Substitutions in a minibinder against a bacterial polyisoprenoid-binding protein

The target is a bacterial polyisoprenoid-binding protein: MTDSRTATTTWNIDPAHSAIEFAVKHMMFTTAKGRFQDFSGAITLDEGNLANSTVDVTIKPASIDTQSDDRDSHLRSADFFDAENFPEATFHATSVESAGGDDLRITGDLTIKGVTQPVVLDAAFQGRGANPWGQEVIGYEAKTSFSRKAFGLAWNQALESGGVLVSDEVKLNLEIQAGLAG

The starting binder is: QNEKEVEKFREVAEEILEIFRKLKESGKYSVLRYMVPDFREVAREIAEEVGSPELFEEQMEKVAEILQ

Computed backbone of the complex, before any changes:
């Protein structure tokens, strides 16, 4: 029997128990929040050497939910995400490092609307255990921010010049539960 | 203090109202349908914070003029 502590394990993100949420300043005075309801991904974890670990996430921008059908339809349109022509946003980790304790720094390539930009996720391990069906699960939370205009998420440039409707900075908050794959 | 906040809000509001005019002129009614209520809530909150119900009514009158 090989020593299982040296093996790489693969964990599939469970979208039913995970959340990808965002926040922006809206009309200069309030915060608007939303989430993406359709995403998938996998974590390949090398606990003996985190640098060998990988993270790949796919998000479908058409699943955006700001609890307003009109806003969501507008955000899916060619004015913003253009979800018909760009049906997926992706994240691929290029570096996973310990940041002390349960904290991790994950650098990776975020691609939205065909534009790739590096982002840094400030992540934290939240726990490990079994779900009610006996499957082993792990939990992480992560935070980052990015410029939406750097990805071309800037409908009608003349209307957006002052940032009065929606801030350029997008704050992203992730709660991830992933189950051990075979 | 409140006077500075009211003046800042009026500046921002005029930019938002100009955007509403452009949206109306371009026929983007579904965008207006979600943005006008968002603006109304912001105007209501600011007017309450500064103690000026007149500020709220002023802004709603301008919205009504745009939408007619």
């Amino acid at each position: 029997m090989t020593d299982s502590r040296t093996a790489t394990t693969t964990w599939n993100i469970d979208p039913a128990h995970s959340a990808i949420e965002f926040a922006v300043k809206h009309m200069m005075f309030t915060t608007a929040k939303g989430r993406f309801q359709d995403f998938s991904g996998a974590i390949t974890l090398d606990e003996g050497n985190l640098a060998n670990s990988t993270v790949d996430v796919t998000i479908k921008p058409a699943s955006i939910d700001t609890q307003s059908d009109d806003r969501d339809s507008h955000l899916r349109s060619a004015d913003f995400f253009d979800a018909e022509n760009f049906p997926e946003a992706t994240f691929h980790a290029t570096s996973v490092e310990s940041a002390g304790g349960d904290d991790l720094r994950i650098t990776g390539d975020l691609t939205i609307k065909g534009v790739t930009q590096p982002v840094v996720l400030d992540a934290a391990f939240q726990g490990r255990g079994a779900n009610p069906w006996g499957q082993e699960v792990i939990g992480y939370e992560a935070k980052t921010s990015f410029s939406r205009k750097a990805f071309g998420l800037a409908w009608n440039q003349a209307l957006e010049s002052g940032g009065v409707l929606v801030s350029d900075e997008v704050k992203l908050n992730l709660e991830i539960q992933a189950g051990l794959a075979g | 203090q409140n006077e500075k906040e009211v003046e800042k809000f009026r500046e921002v509001a005029e930019e938002i109202l100009e955007i509403f005019r452009k949206l109306k002129e371009s026929g983007k009614y579904s965008v207006l349908r979600y943005m006008v209520p968002d603006f109304r809530e912001v105007a209501r909150e600011i007017a309450e914070e500064v103690g000026s119900p007149e500020l709220f009514e002023e802004q709603m009158e301008k919205v009504a003029e745009i939408l007619q």

All structures and changes in binding described here come from computation, not measurement.

1. Versus the starting design, which is the first parent, the I19Y+V31A variant is predicted to be the weaker binder. In the parent, binder I19 on helix 1 rests against target L159 and L165, and binder V31 on helix 2 meets target H74. The variant cannot be placed reliably on the target. Tyrosine may crowd the leucines, or alanine may fall short of the histidine. Neither substitution is kept.

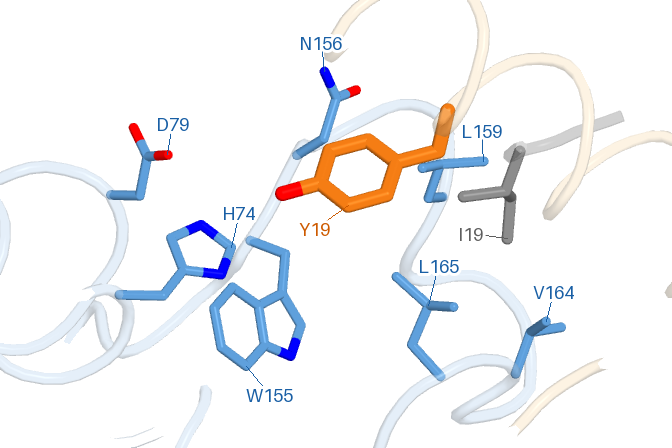
The I19Y site is drawn with target residues including W155, L159 and L165, with the old side chain gray, the new one orange and the target's residues blue. Each close-up shows one of several predicted models, with close polar atoms joined by dashes; only those that persist from model to model count as bonds in the text.

2. Carrying E15D+I16L+K28R+Y34S, the binder falls far below the parent in predicted binding. The parent's E15 touches target V164, its I16 lies against target M27, V164 and L165, and its K28 forms a salt bridge with target D79. Its Y34 covers target D70, R71 and H74 and hydrogen-bonds to the histidine. No dependable complex emerges for the variant. Losing the aromatic ring is a plausible cause, though the substitutions cannot be separated. The parent stands.

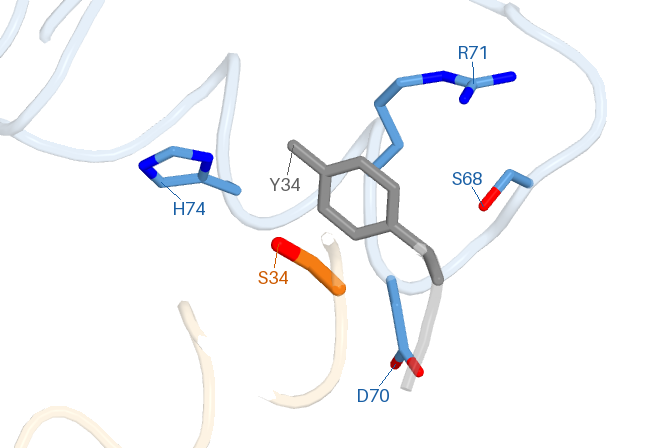
Y34S is shown with target S68, D70, R71 and H74.

3. The computed affinity of the K8H+Y29D+V31I+M35L variant is higher than the parent's. Binder H8 reaches target F29, where lysine had no lasting contact. Binder I31 stays on target H74, and binder position 29 remains out of contact. Whereas binder M35 lay against target W155 and L165, L35 meets target M27, as binder F20 now does too. Added nonpolar contact may outweigh the loss of the salt bridge from binder K28 to target D79. This variant becomes the parent.

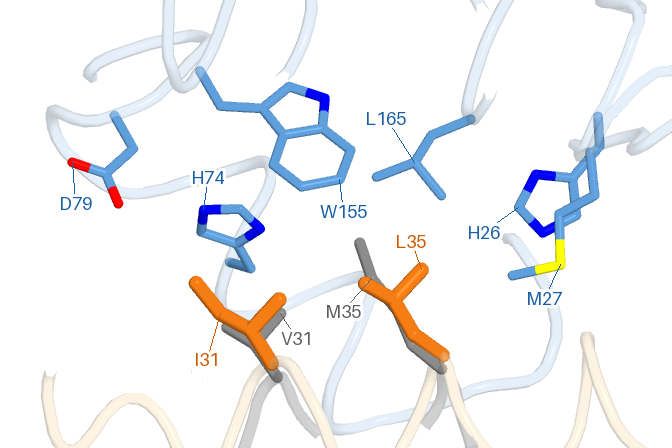
M35L and V31I are shown with target residues including M27, H74, W155 and L165.

4. The substitutions E7K+E15D bring essentially no change in predicted binding. Binder position 7 has no stable partner on the target with either charge, and binder D15 touches target V164 as the longer glutamate did. The similar contacts fit the similar outcome, and the parent is retained.

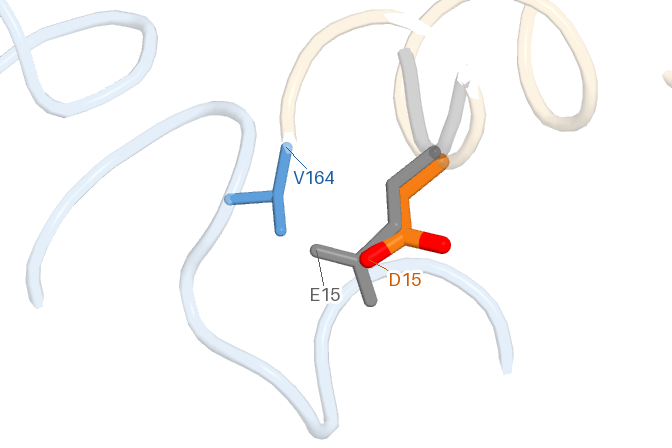
E15D is shown with target V164.

5. I31T+Y34I, applied to the parent, yields a much looser binder in the prediction. The parent's I31 and Y34 both lean on target H74, and the tyrosine also spans target D70 and R71. How the variant would sit is uncertain. Isoleucine cannot supply the tyrosine's hydrogen bond to H74, and threonine offers less nonpolar surface, so the pair may loosen the hold on this helical patch. Both are discarded.

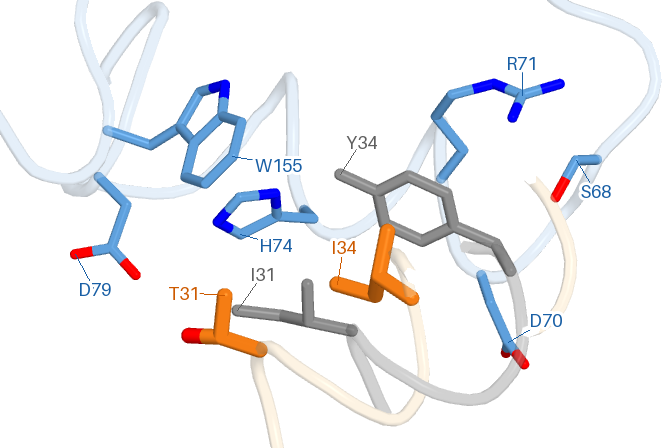
Y34I and I31T are shown with target residues including D70, R71 and H74.

6. E15D+P37R is expected to make the binder tighter than the parent. Binder residue 15 leaves target V164 for L159 and E160, hydrogen-bonding to the backbone of E160 and S161 and to the S161 side chain. These bonds may offset the nearby negative charge of E160. Binder R37 grazes target Q67 and S68, where proline had no steady contact. Binder I19 shifts from target L165 to Q157, binder I16 releases target V164 and L165, and binder L35 picks up L165. Since E15D gave no predicted gain in variant 4, its new bonds appear to depend on context. Both substitutions enter the parent.

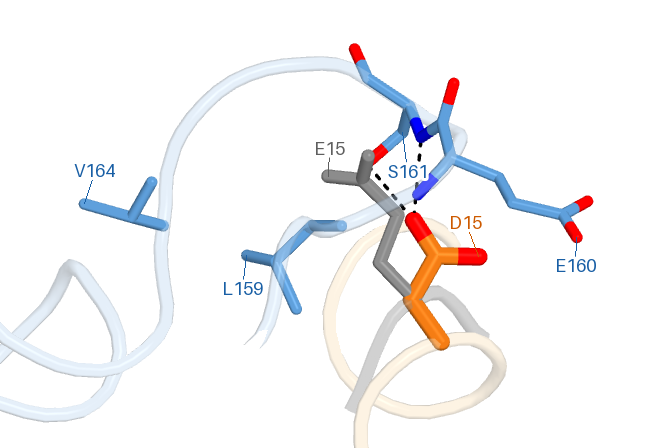
E15D is shown with target L159, E160, S161 and V164.

7. Against the parent, the I16D+D38E variant is predicted to be by far the weaker binder. The parent's I16 and D38 both contact target M27, and D38 also hydrogen-bonds to target H26 and pairs with target R71. The variant has no trustworthy placement. A charge beside methionine may be costly to bury, and the longer glutamate may misalign the polar contacts. The parent is kept.

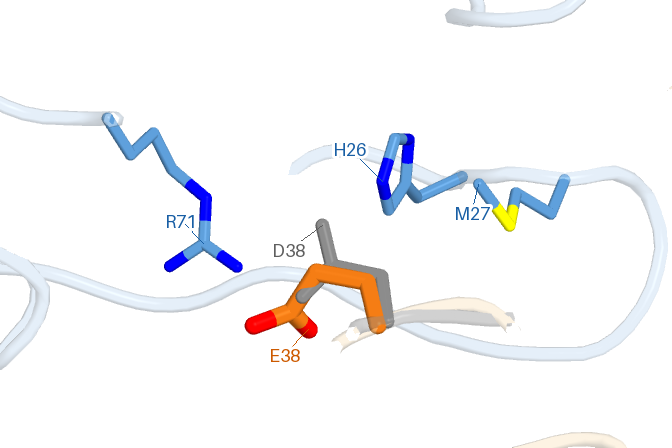
D38E is shown with target H26, M27 and R71, with the variant laid onto the parent's pose.

8. With H8Q+L23F+S26E+S30G, the binder greatly underperforms the parent in modelled binding. In the parent, binder H8 lies on target F29 and binder S30 brushes target D70, while binder L23 and S26 make no persistent contact. The variant finds no well-defined position, and these sparse contacts do not explain so large a decline. It is set aside.

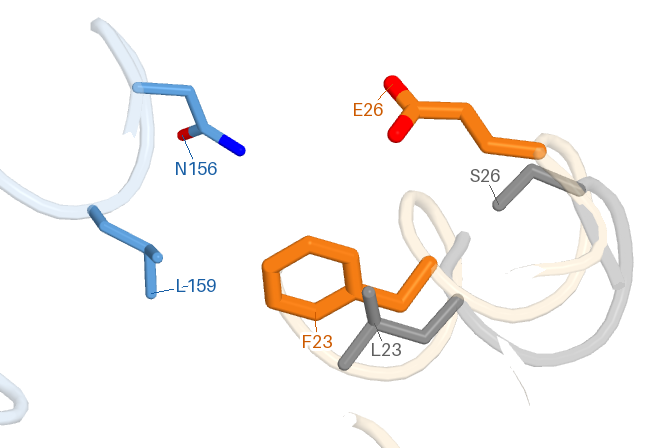
L23F and S26E are shown with target N156 and L159.

9. The predicted affinity of the D15V+F20V+I31R+L35S variant is far lower than the parent's. Valine cannot reproduce the hydrogen bonds from binder D15 to target E160 and S161. The parent's F20 and L35, which cover target M27, both shrink, and its I31, against target H74 and W155, becomes long and charged. With no reliable structure for the new complex, any of these could be responsible. None is carried forward.

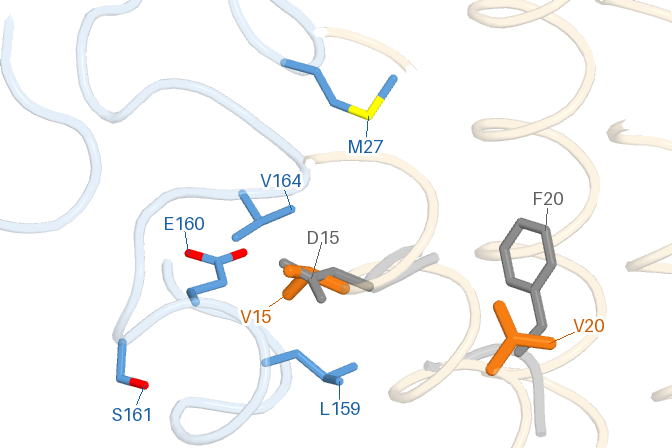
D15V and F20V are shown with target M27, L159, E160, S161 and V164.

10. The substitutions I19T+R33V bring a steep decline in computed binding. Binder R33 forms a salt bridge with target D70, whereas V33 loses touch with the target. Binder residue 19 moves from target Q157 to L159 and L165 and, as threonine, hydrogen-bonds to S161. Binder I16 regains target V164 and L165, while binder D15 returns to V164 and loses its bond to the target E160 backbone. The new contacts apparently fail to repay the lost ones, and the parent stands.

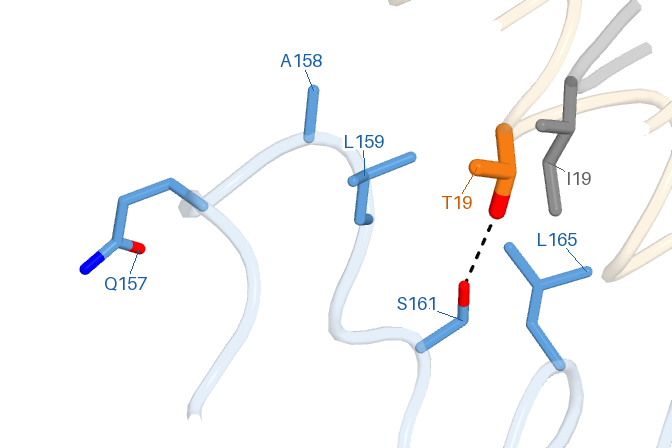
I19T is shown with target Q157, A158, L159, S161 and L165.

11. E18K+L23F, applied to the parent, yields a binder predicted to be tighter. Neither of these helix 1 positions holds a steady contact in the parent. Binder K18 now forms a salt bridge with target E160, and binder F23 settles against target W155 and Q157. Binder K22 gains a hydrogen bond to Q157, while binder I31 parts from W155. Charge pairing and a broader aromatic surface may both suit this target loop. The variant becomes the parent.

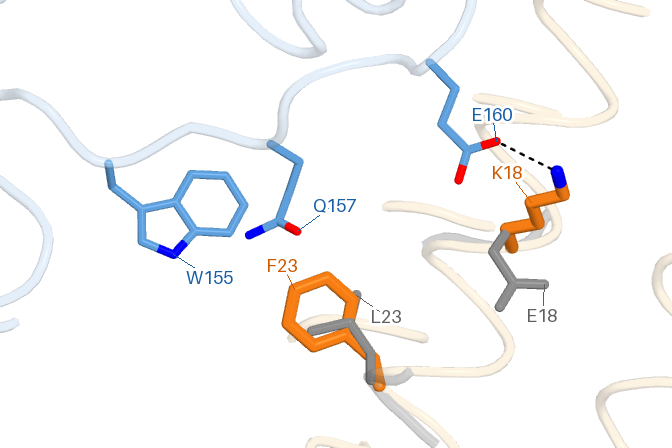
L23F and E18K are shown with target W155, Q157 and E160.

12. I19A+K22R+R33E+L35F is expected to make the binder much looser than the parent. Binder A19 still touches target Q157, but R22 trades the lysine's hydrogen bond there for a salt bridge with target E160, from which binder D15 withdraws. Binder E33 only skims target D70, replacing a salt bridge with a like charge. Binder F35 adds target H26, W155 and V166 to the leucine's contacts, while binder V42 loses target M27. The lost R33 salt bridge, shared with variant 10, is a plausible cause, though crowding by F35 is also possible. The parent is retained.

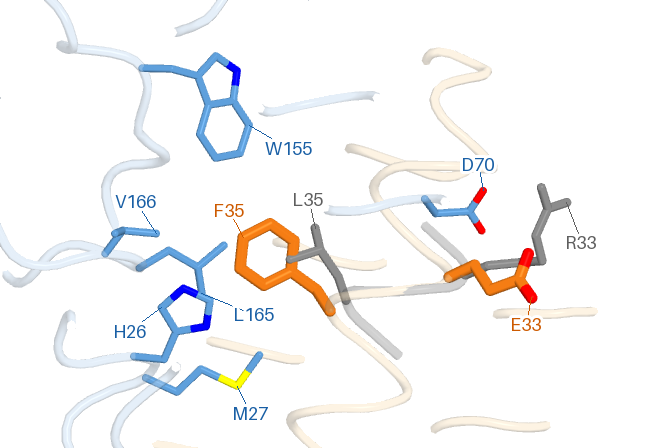
L35F and R33E are shown with target H26, M27, D70, W155, L165 and V166.

13. Versus the parent, the S30G+S52M variant is predicted to be about as good a binder. Glycine at binder position 30 lightens the contact with target D70, and binder position 52, in a loop, stays clear of the target. The serine contact therefore seems to matter little. Neither substitution is adopted.

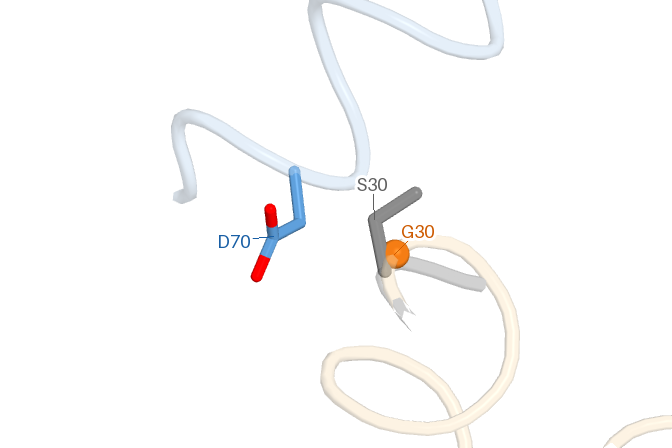
S30G is shown with target D70.

14. Carrying H8R+S26E, the binder roughly matches the parent in predicted binding. Binder R8 rests on target F29 as histidine did, perhaps because both offer a flat group to the ring. Binder position 26 remains without a partner. Of the substitutions in variant 8, only H8Q has not been tolerated elsewhere, so that decline may reflect glutamine, the combination or the earlier parent. The parent is unchanged.

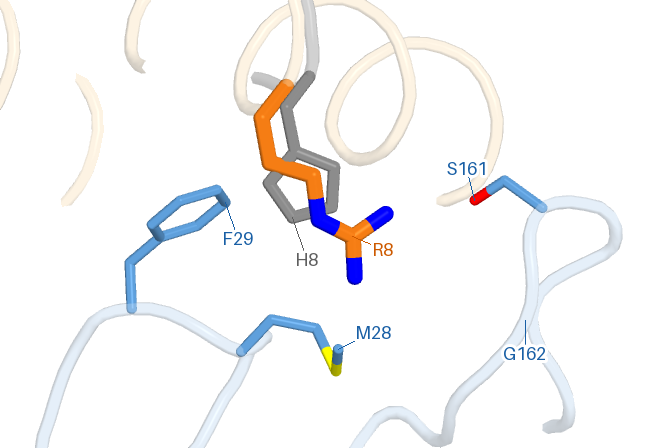
H8R is shown with target M28, F29, S161 and G162.

15. The modelled affinity of the I16S+Y34I+R37Q+I46V variant is far below the parent's. In the parent, binder I16 and I46 cover target M27 and F29 respectively, binder Y34 spans target D70, R71 and H74, and binder R37 just reaches target Q67 and S68. The variant's position is unresolved. Removing the tyrosine again accompanies a large decline, although smaller side chains at 16 and 46 may contribute. The parent is kept.

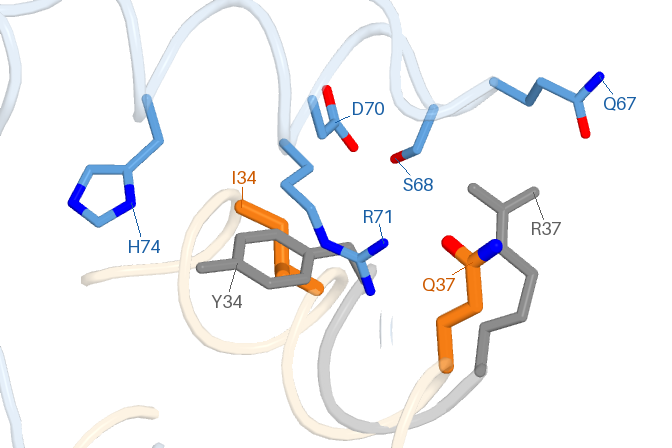
Y34I and R37Q are shown with target Q67, S68, D70, R71 and H74.

The best design is variant 11, which carries K8H+E15D+E18K+L23F+Y29D+V31I+M35L+P37R. Its interface is modelled with confidence, and it is predicted to bind far better than the starting design. Its sequence is: QNEKEVEHFREVAEDILKIFRKFKESGKDSILRYLVRDFREVAREIAEEVGSPELFEEQMEKVAEILQ

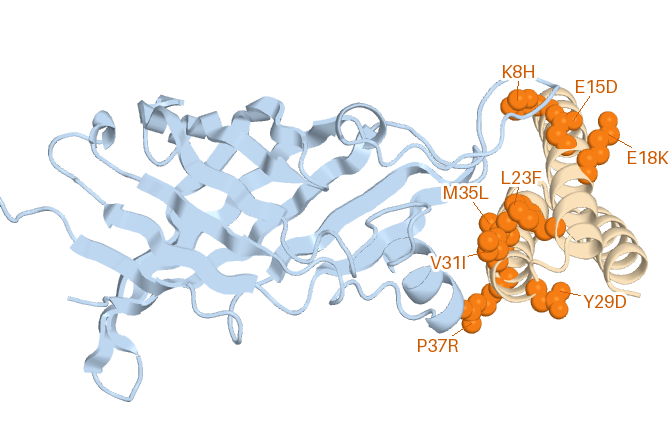
The whole final complex is shown with the target pale blue, the binder pale orange and the side chains that differ from the start as orange spheres.

The predictions favor a binder that engages three parts of this target. The first, target M27 to F29, takes mostly nonpolar cover from binder F9, V12, I16, F20, L35, F39, V42 and I46, with histidine or arginine at position 8.

The second comprises target H26, D70, R71 and H74. Here the favored binder residues are an aliphatic side chain at 31, arginine at 33 to pair with D70, tyrosine at 34 to hydrogen-bond to H74, and aspartate at 38 to link H26 and R71.

The third is the target loop from W155 to L165. It is best matched by a hydrogen-bonding aspartate at binder position 15, introduced together with R37, along with lysines at 18 and 22, isoleucine at 19 and phenylalanine at 23.

The predictions disfavor replacing binder I19, R33 or Y34, lengthening D38, and putting polar or charged side chains at 16, 31 or 35. Every variant combines substitutions, so each preference at a single position remains an inference.